# An antibody against a bacterial thioredoxin, substitution by substitution

Our target is thioredoxin-2 from Burkholderiales: MTDFSTQTNPAAPDDRSWVVCLCAEWCGACREYRPLFEQVARAHAQFRFAWVDIEDHAELADEFDVETFPTLLIAGTDGTRFLGPLLPHAETLARLLGALQPAQPSAPEVATLLDALGREPAGFSVA

Our starting antibody Fv, numbered sequentially along each chain: VH: QITLKESGPTLVKPTQTLTLTCSFSGFSLSTEGVIVGWIRQPPGKALEWLALIFDKGGKYHTTSLKTRLTISKDTSKNQVVLTMTNMDPVDTATYYCARALKNVNRGSIYFDIWGQGTTVTVSS VL: ELVLTQPPSVSAAPGQKVTISCSGSSSHIGRDDVSWYQQLPGTAPKLLIYDNNNRPSGIPDRFSGSKSGTSATLGITGLQTGDEADYYCGTWKDSLIRVVFGGGTELTVL

Predicted structure:
């Protein structure tokens, strides 16, 4: 009986898209948003969620020209699906994640950031 | 005694790049919580914020001039540098550097010490 | 868009009281702390008030600040001819990552 096997195909590499919040600790709106961002993360296991403090990681963040907090990046190996400011509400992020646009080719700064996230995910991942 | 002093050219031709240096004495740029900003004032007009550099090195620029401005600091020289490309006669102004302090609990920033300013004229 | 509006000019006689207003749009100035700066003729700005109502060391208590709703106010009592200057309000918008100054108010002591 082939249908009782629990053996699956070898696992694919983890290539889940990242959901990244670019923010700063000195920003009151960022401090208020973080628990809401974590709430959305717990409800969306199909993504990897990261919090990037632009002061702590200026070498990665300066190329993004962040003008407003929070700024969200949604990207993976297939490209970028969102980069821009977002209202700091859990429901706003959840709606965005439920209606993502097709991926576009990623800018070099996005590729650099995703590489850094992949090398040291514990330093950025939302707990 | 804490002082800030701007230095650089006073006359620049249109299209040239302006480089201004802010030199600090009486405190260290490595001090936690210290932010440095550049503000300009055209003759007879209001103050206009240009850029900030934070204690950890984050850099922020006014949106309308973002592509023309670069701010950096050299902690070993206790200096902050502003560069502004493609100068135009409308950029004629007095340029100030200023120290800002942040109140993390309130999320506020205010400029507590200002340099004397340097007047830059942009003329052919 | 964040704009801080100040009256272009105010005047009062020596010894009198004057107030200078700073107004923003309702959603902006209501949460943001305001600072005030004095610019005497031919000089750099000097901080008078920070975090709405605090005076730095060396600023006399005849200078005061307050904020109510979307409006901030600088008060100057016991007006002196040496108070003739331009006065600017300023805010920091942390979520918009910008500093905004008001247009300035010219104080004349008559």
């Amino acid at each position: 009986m082939t249908d009782f096997s629990t053996q699956t195909n070898p696992a694919a590499p983890d290539d889940r898209s990242w959901v990244v919040c670019l923010c700063a600790e000195w920003c009151g709106a960022c401090r208020e948003y973080r628990p809401l961002f974590e709430q959305v993360a717990r409800a969306h296991a199909q993504f990897r969620f990261a919090w990037v403090d632009i002061e702590d990681h200026a070498e990665l963040a300066d190329e993004f020209d962040v003008e407003t907090f929070p700024t969200l990046l949604i990207a993976g190996t297939d490209g970028t699906r969102f980069l821009g400011p977002l209202l700091p509400h859990a429901e706003t992020l959840a709606r965005l994640l439920g209606a993502l646009q097709p991926a576009q080719p990623s800018a070099p700064e996005v590729a650099t950031l995703l590489d850094a996230l992949g090398r040291e995910p514990a330093g950025f991942s939302v707990a | 005694q804490i002082t800030l002093k701007e230095s650089g050219p006073t006359l620049v031709k249109p299209t040239q790049t302006l480089t201004l240096t802010c030199s600090f004495s009486g405190f260290s740029l490595s001090t936690e919580g210290v932010i440095v900003g550049w503000i300009r004032q055209p003759p007879g007009k209001a103050l206009e914020w240009l850029a900030l550099i934070f204690d950890k090195g984050g850099k922020y620029h006014t949106t309308s001039l973002k592509t023309r401005l670069t701010i950096s600091k050299d902690t070993s020289k206790n200096q902050v540098v502003l560069t502004m490309t493609n100068m135009d006669p409308v950029d004629t102004a007095t340029y100030y550097c200023a120290r800002a302090l942040k109140n993390v609990n309130r999320g506020s920033i205010y400029f507590d010490i200002w340099g004397q300013g340097t007047t830059v004229t942009v003329s052919s | 868009e964040l704009v801080l509006t100040q009256p272009p000019s105010v005047s009062a006689a020596p010894g009198q009281k004057v107030t200078i207003s700073c107004s923003g749009s309702s959603s902006h100035i209501g949460r943001d702390d305001v600072s005030w700066y004095q610019q005497l003729p031919g000089t750099a700005p000097k901080l008078l008030i920070y975090d709405n109502n605090n005076r730095p060391s060396g600023i006399p208590d005849r200078f005061s600040g307050s904020k109510s709703g979307t409006s901030a106010t600088l008060g100057i009592t016991g007006l002196q001819t040496g108070d003739e200057a331009d006065y600017y309000c300023g805010t920091w918008k942390d979520s918009l990552i910008r500093v905004v100054f008001g247009g300035g108010t010219e104080l004349t002591v008559l």

The site is mostly loops. Target W26 and F69 offer aromatic surface, while target E55, D56, D62 and E67 offer negative charge. Every structure and binding outcome here is a computed prediction, and none comes from an assay. We compare each trial with the best design so far, the incumbent.

## Heavy-chain N105E + light-chain S95Y

Heavy-chain N105, in CDR-H3, grazes target R31, and light-chain S95, in CDR-L3, shares a backbone hydrogen bond with target F69. The result is a predicted gain, and both substitutions stay. Those contacts persist while others, with target E67 and T68, drop away, so the contacts don't explain it.

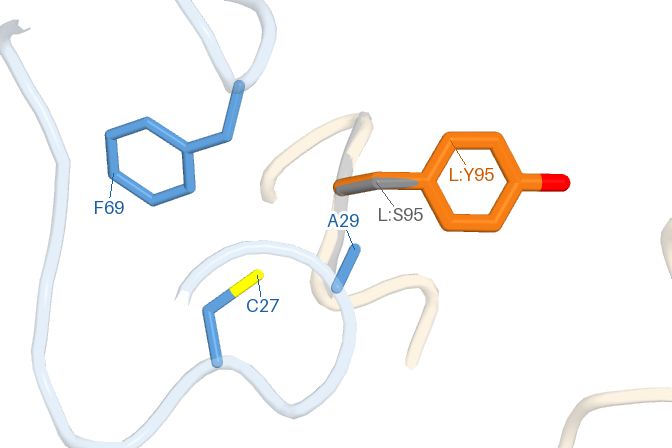
Light-chain S95Y, old side chain gray and new orange, with target C27, A29 and F69 in blue. Only one of the repeated predictions is pictured each time, with dashes for its possible hydrogen bonds; the text follows the consensus of the predictions, so the two can differ.

## Heavy-chain D55W + Y60H

In CDR-H2, heavy-chain D55 sits near target E55, another acid. Heavy-chain Y60 hydrogen-bonds to that glutamate and touches target W26 and I54. We get a predicted gain and a new incumbent.

The new tryptophan rests against target W26, and the histidine retains the hydrogen bond. Trading charge repulsion for aromatic contact plausibly helps, though we cannot separate the two substitutions.

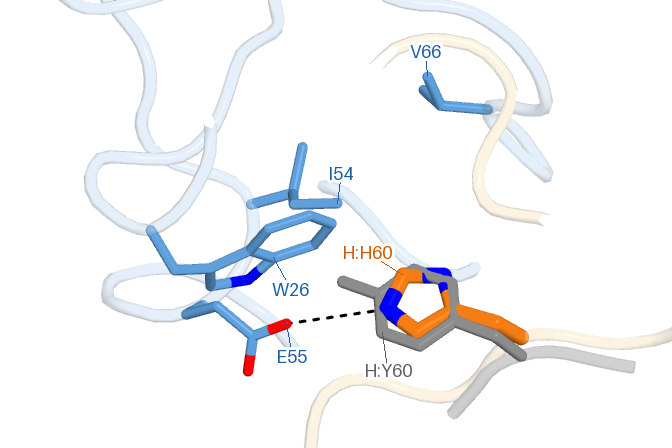
Heavy-chain Y60H beside target W26, I54, E55 and V66.

## Heavy-chain I109L + light-chain Y95S

Heavy-chain I109, in CDR-H3, has no lasting contact with the target, while light-chain Y95 holds the backbone bond to target F69. This pair brings a predicted gain and carries forward. The leucine also stays clear, and the restored serine makes the same bond, leaving the cause unclear.

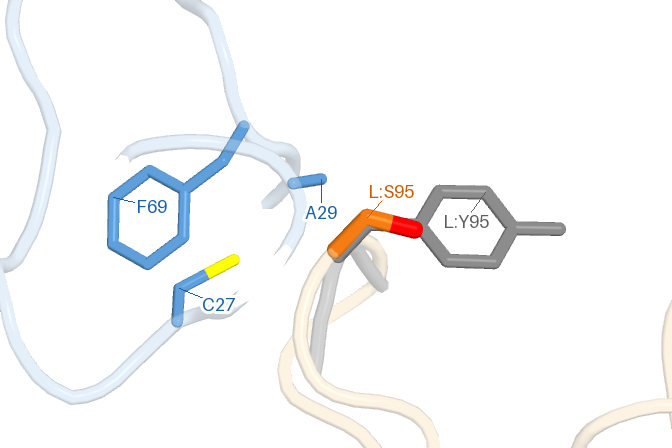
Light-chain Y95S near target C27, A29 and F69.

## Light-chain W92M + D94F

Both CDR-L3 residues lean on target W26, and the aspartate also meets target C27. The predicted loss is large, so the incumbent stands. The variant cannot be placed reliably on the target. Removing the tryptophan's broad ring could be responsible, as could replacing a small acid with a bulky hydrophobe.

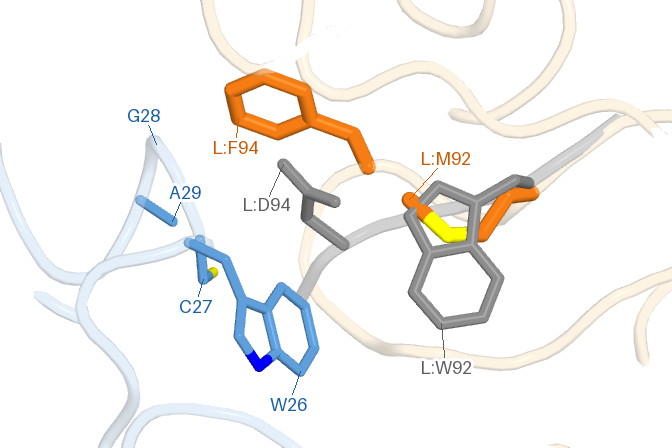
Light-chain W92M + D94F laid onto the incumbent's pose, with target W26, C27, G28 and A29.

## Heavy-chain H60G + light-chain I97L

Heavy-chain H60 hydrogen-bonds to target E55, and light-chain I97, in CDR-L3, nestles among target W26, V66, E67 and F69. Predicted binding is about level, and we keep the incumbent.

Glycine gives up the bond, but heavy-chain K56 adds a backbone bond to the same glutamate, perhaps compensating. Leucine covers much the same patch, exchanging target V66 for T68.

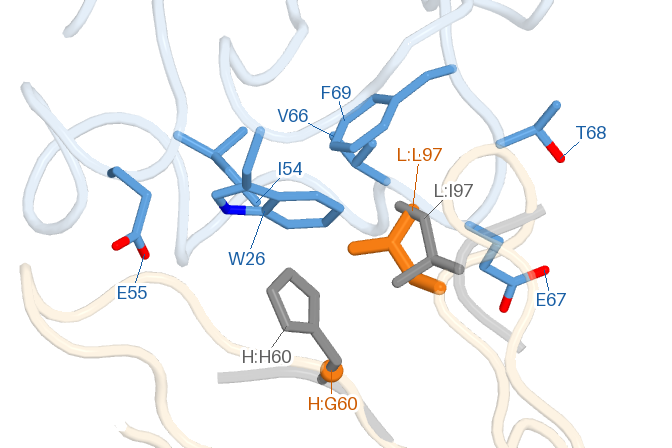
Heavy-chain H60G + light-chain I97L among target W26, E55, V66, T68 and F69.

## Heavy-chain K102E + light-chain I97Q

Heavy-chain K102, in CDR-H3, lies against target W26, which light-chain I97 also touches. Here we see a large predicted loss, and neither substitution stays.

The antibody adopts a different pose. The glutamate hydrogen-bonds to target H89, while the glutamine meets target F82, L86 and the L87 backbone. Reversing a charge near an acidic site while making a hydrophobic contact polar probably undermines the original arrangement.

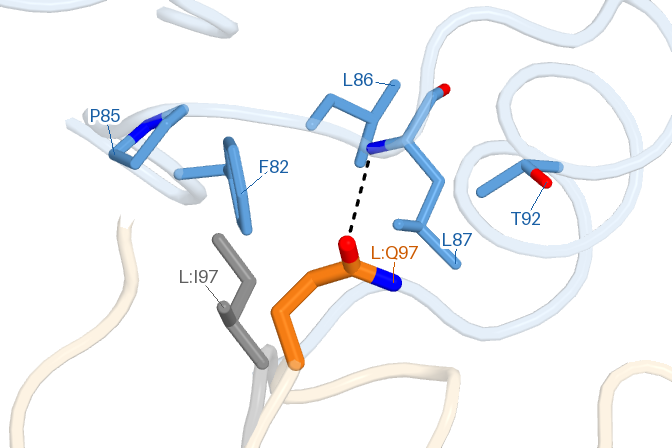
Light-chain I97Q with target F82, L86 and L87, the incumbent laid onto the variant's pose.

## Heavy-chain G58S + V104F

Heavy-chain G58, in CDR-H2, makes a backbone bond to target E55. Heavy-chain V104, in CDR-H3, makes one to target R31 and touches target W26. A predicted gain makes this variant the incumbent.

Serine hydrogen-bonds to target E55, and heavy-chain K56 and G57 add backbone bonds to it, although heavy-chain H60 lets go. Phenylalanine keeps the valine's contacts and reaches target E25. The richer bonding, the larger ring, or both may contribute.

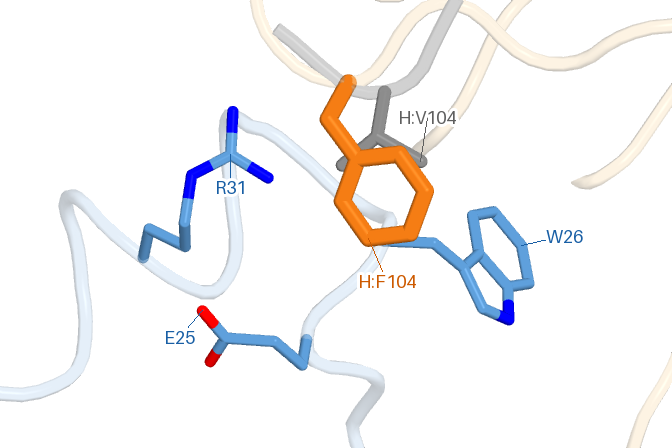
Heavy-chain V104F beside target E25, W26 and R31.

## Heavy-chain S58L + light-chain I97L

Heavy-chain S58 now bonds to target E55, while light-chain I97 still touches target W26, V66, E67 and F69. This variant is set aside with a large predicted loss.

The heavy-chain leucine touches target I54 and E55 but lacks a hydroxyl, and heavy-chain F104 slips off target E25. The light-chain leucine retains its patch and appeared tolerable earlier, so suspicion falls on losing the serine.

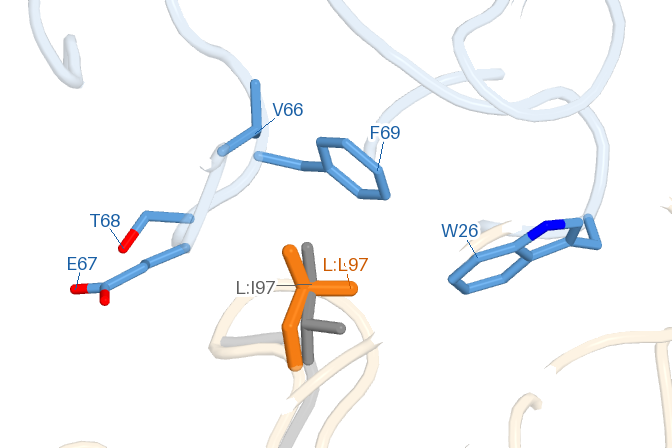
Light-chain I97L among target W26, V66, E67, T68 and F69.

## Heavy-chain W55H

Heavy-chain W55 rests against target W26 and E55. Changing it alone produces a predicted loss, so tryptophan stays. Histidine makes no persistent contact, and heavy-chain G57 loses its bond to target E55. The larger ring probably both reaches the target and steadies the loop.

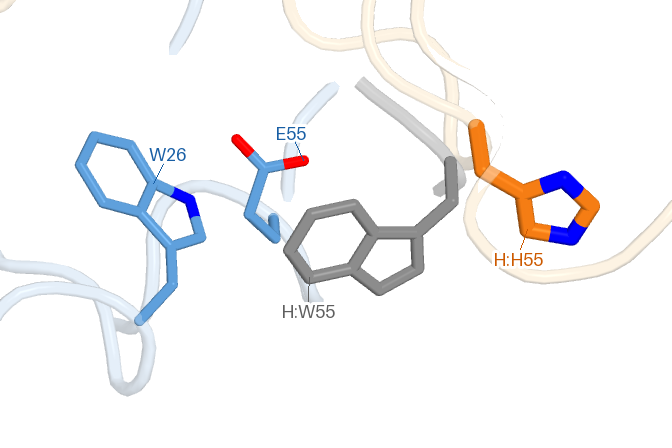
Heavy-chain W55H with target W26 and E55.

## Light-chain S95T

We return to light-chain S95 and its backbone bond with target F69. Threonine earns a predicted gain and joins the incumbent. The bond is unchanged, so contacts offer no explanation. A branched side chain might restrain the loop, but that is conjecture.

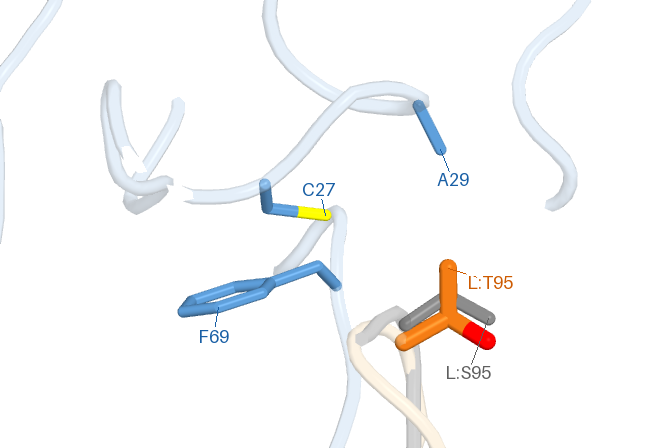
Light-chain S95T near target C27, A29 and F69.

## Heavy-chain H60F + light-chain D94I

By now heavy-chain H60 only brushes target I54 and V66, while light-chain D94 sits against target W26 and C27. A large predicted loss leaves the incumbent in place. No dependable pose emerges. Once again a hydrophobe replaces that aspartate, a suggestive pattern, though the phenylalanine may share the blame.

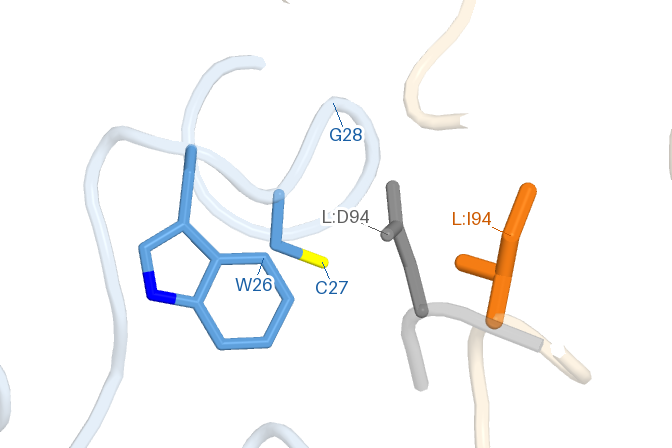
Light-chain D94I laid onto the incumbent's pose, with target W26, C27 and G28.

## Light-chain T95R + L96D

Light-chain T95 holds the backbone bond to target F69, and the neighbouring leucine skims target E67 and T68. The prediction is essentially unchanged, and the incumbent remains.

Arginine keeps that bond, adds another to the same backbone and reaches target A29 and P88, while aspartate stays peripheral. An acid near target E67 might offset the added contacts, or they may simply be worth little.

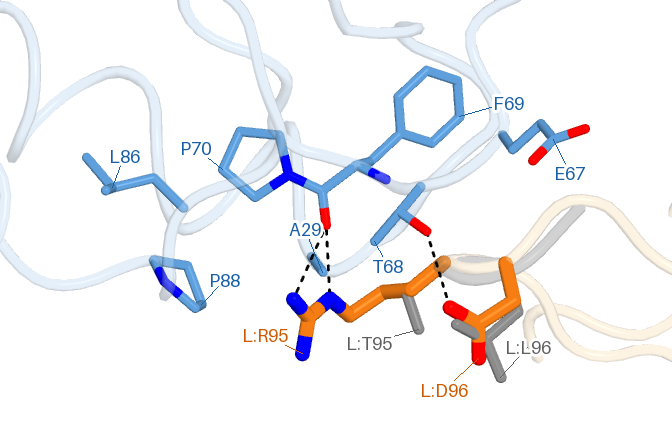
Light-chain T95R + L96D with target A29, E67, T68, F69 and P88.

## Heavy-chain S58H

Here only heavy-chain S58 changes, the serine that touches and hydrogen-bonds to target E55. The outcome is a predicted loss, and we retain serine.

Histidine contacts target I54 and E55 but bonds to target D62 instead, and heavy-chain G57 and K59 lose their backbone bonds to the target. Polarity alone seems insufficient, and small size probably matters too.

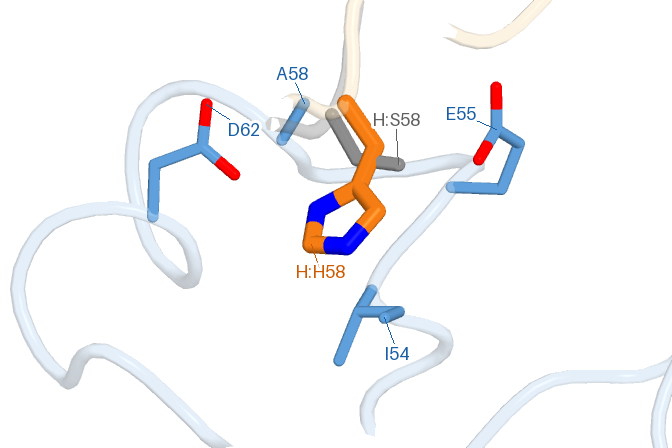
Heavy-chain S58H beside target I54, E55, A58 and D62.

## Heavy-chain K56L + light-chain D94L

Heavy-chain K56 contacts target E55 and forms a salt bridge with target D56. Light-chain D94 adjoins target W26 and C27. Replacing both gives a large predicted loss, and the incumbent holds. There is no trustworthy pose to inspect, but leucine can supply neither the salt bridge nor the aspartate's polarity, and either could matter.

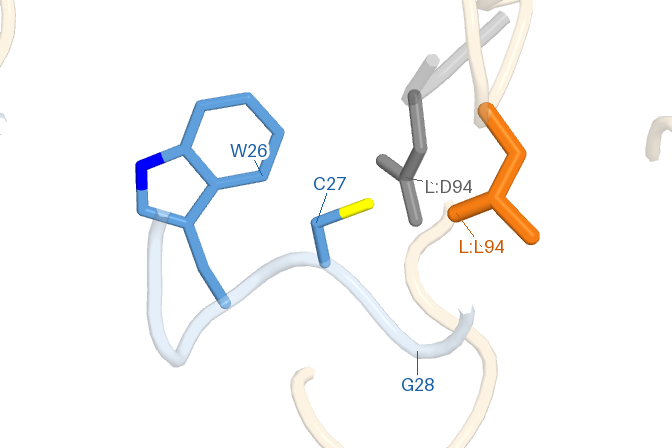
Light-chain D94L laid onto the incumbent's pose, with target W26, C27 and G28.

## Heavy-chain S58L + F104V

Heavy-chain S58 bonds to target E55, and heavy-chain F104 covers target E25 and W26. We see a predicted loss and carry neither substitution forward.

Leucine touches target I54 and E55 without the hydrogen bond, valine falls short of target E25, and CDR-H2 sheds backbone bonds. This fits the idea that bulk disturbs that loop, though the missing ring may also count.

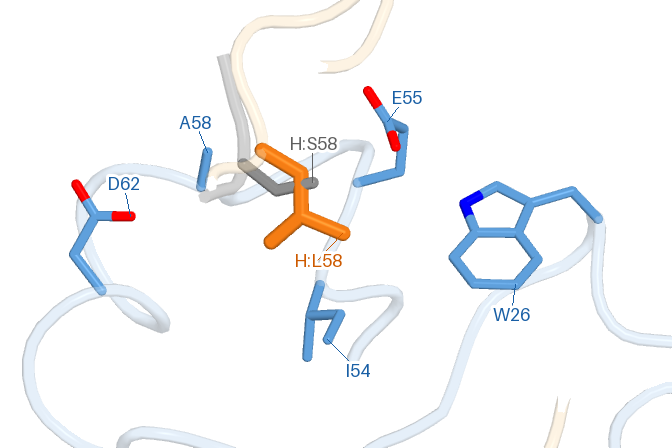
Heavy-chain S58L with target W26, I54, E55 and D62.

## The design and its interface

The best design is the incumbent established by light-chain S95T, which also carries heavy-chain D55W + G58S + Y60H + V104F + N105E + I109L. It shows a large predicted gain over the start, with a confidently modelled interface.

Its sequence: VH: QITLKESGPTLVKPTQTLTLTCSFSGFSLSTEGVIVGWIRQPPGKALEWLALIFWKGSKHHTTSLKTRLTISKDTSKNQVVLTMTNMDPVDTATYYCARALKNFERGSLYFDIWGQGTTVTVSS VL: ELVLTQPPSVSAAPGQKVTISCSGSSSHIGRDDVSWYQQLPGTAPKLLIYDNNNRPSGIPDRFSGSKSGTSATLGITGLQTGDEADYYCGTWKDTLIRVVFGGGTELTVL

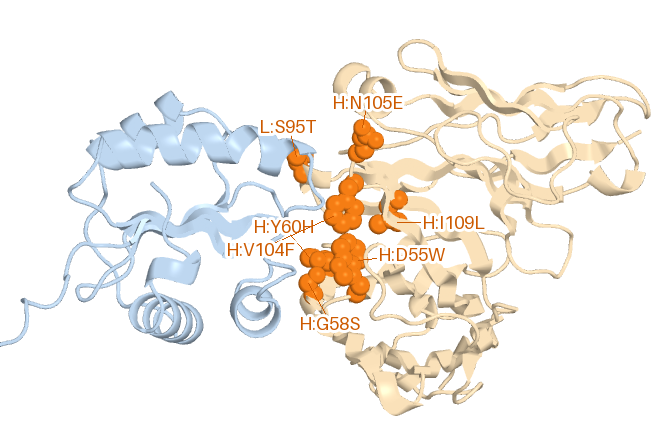
The whole complex, target pale blue and antibody pale orange, with side chains differing from the start as orange spheres.

So what does this target want? The predictions favor surrounding target W26 with aromatic and hydrophobic surface: heavy-chain F54, W55 and F104, and light-chain W92 and I97. Of these, only heavy-chain W55 is tested alone.

For the acids, they favor CDR-H2 backbone bonds and a small hydroxyl at heavy-chain 58 facing target E55. Heavy-chain lysines 56, 59 and 66 supply salt bridges to target D56, D62, D65 and E67. Light-chain 95 holds target F69 through its backbone with every side chain tried, and threonine is preferred to serine.

The predictions disfavor bulk at heavy-chain 58 and histidine at heavy-chain 55. On the evidence of paired substitutions only, they also argue against hydrophobes replacing light-chain D94, and against combining an acid at heavy-chain 102 with a polar residue at light-chain 97.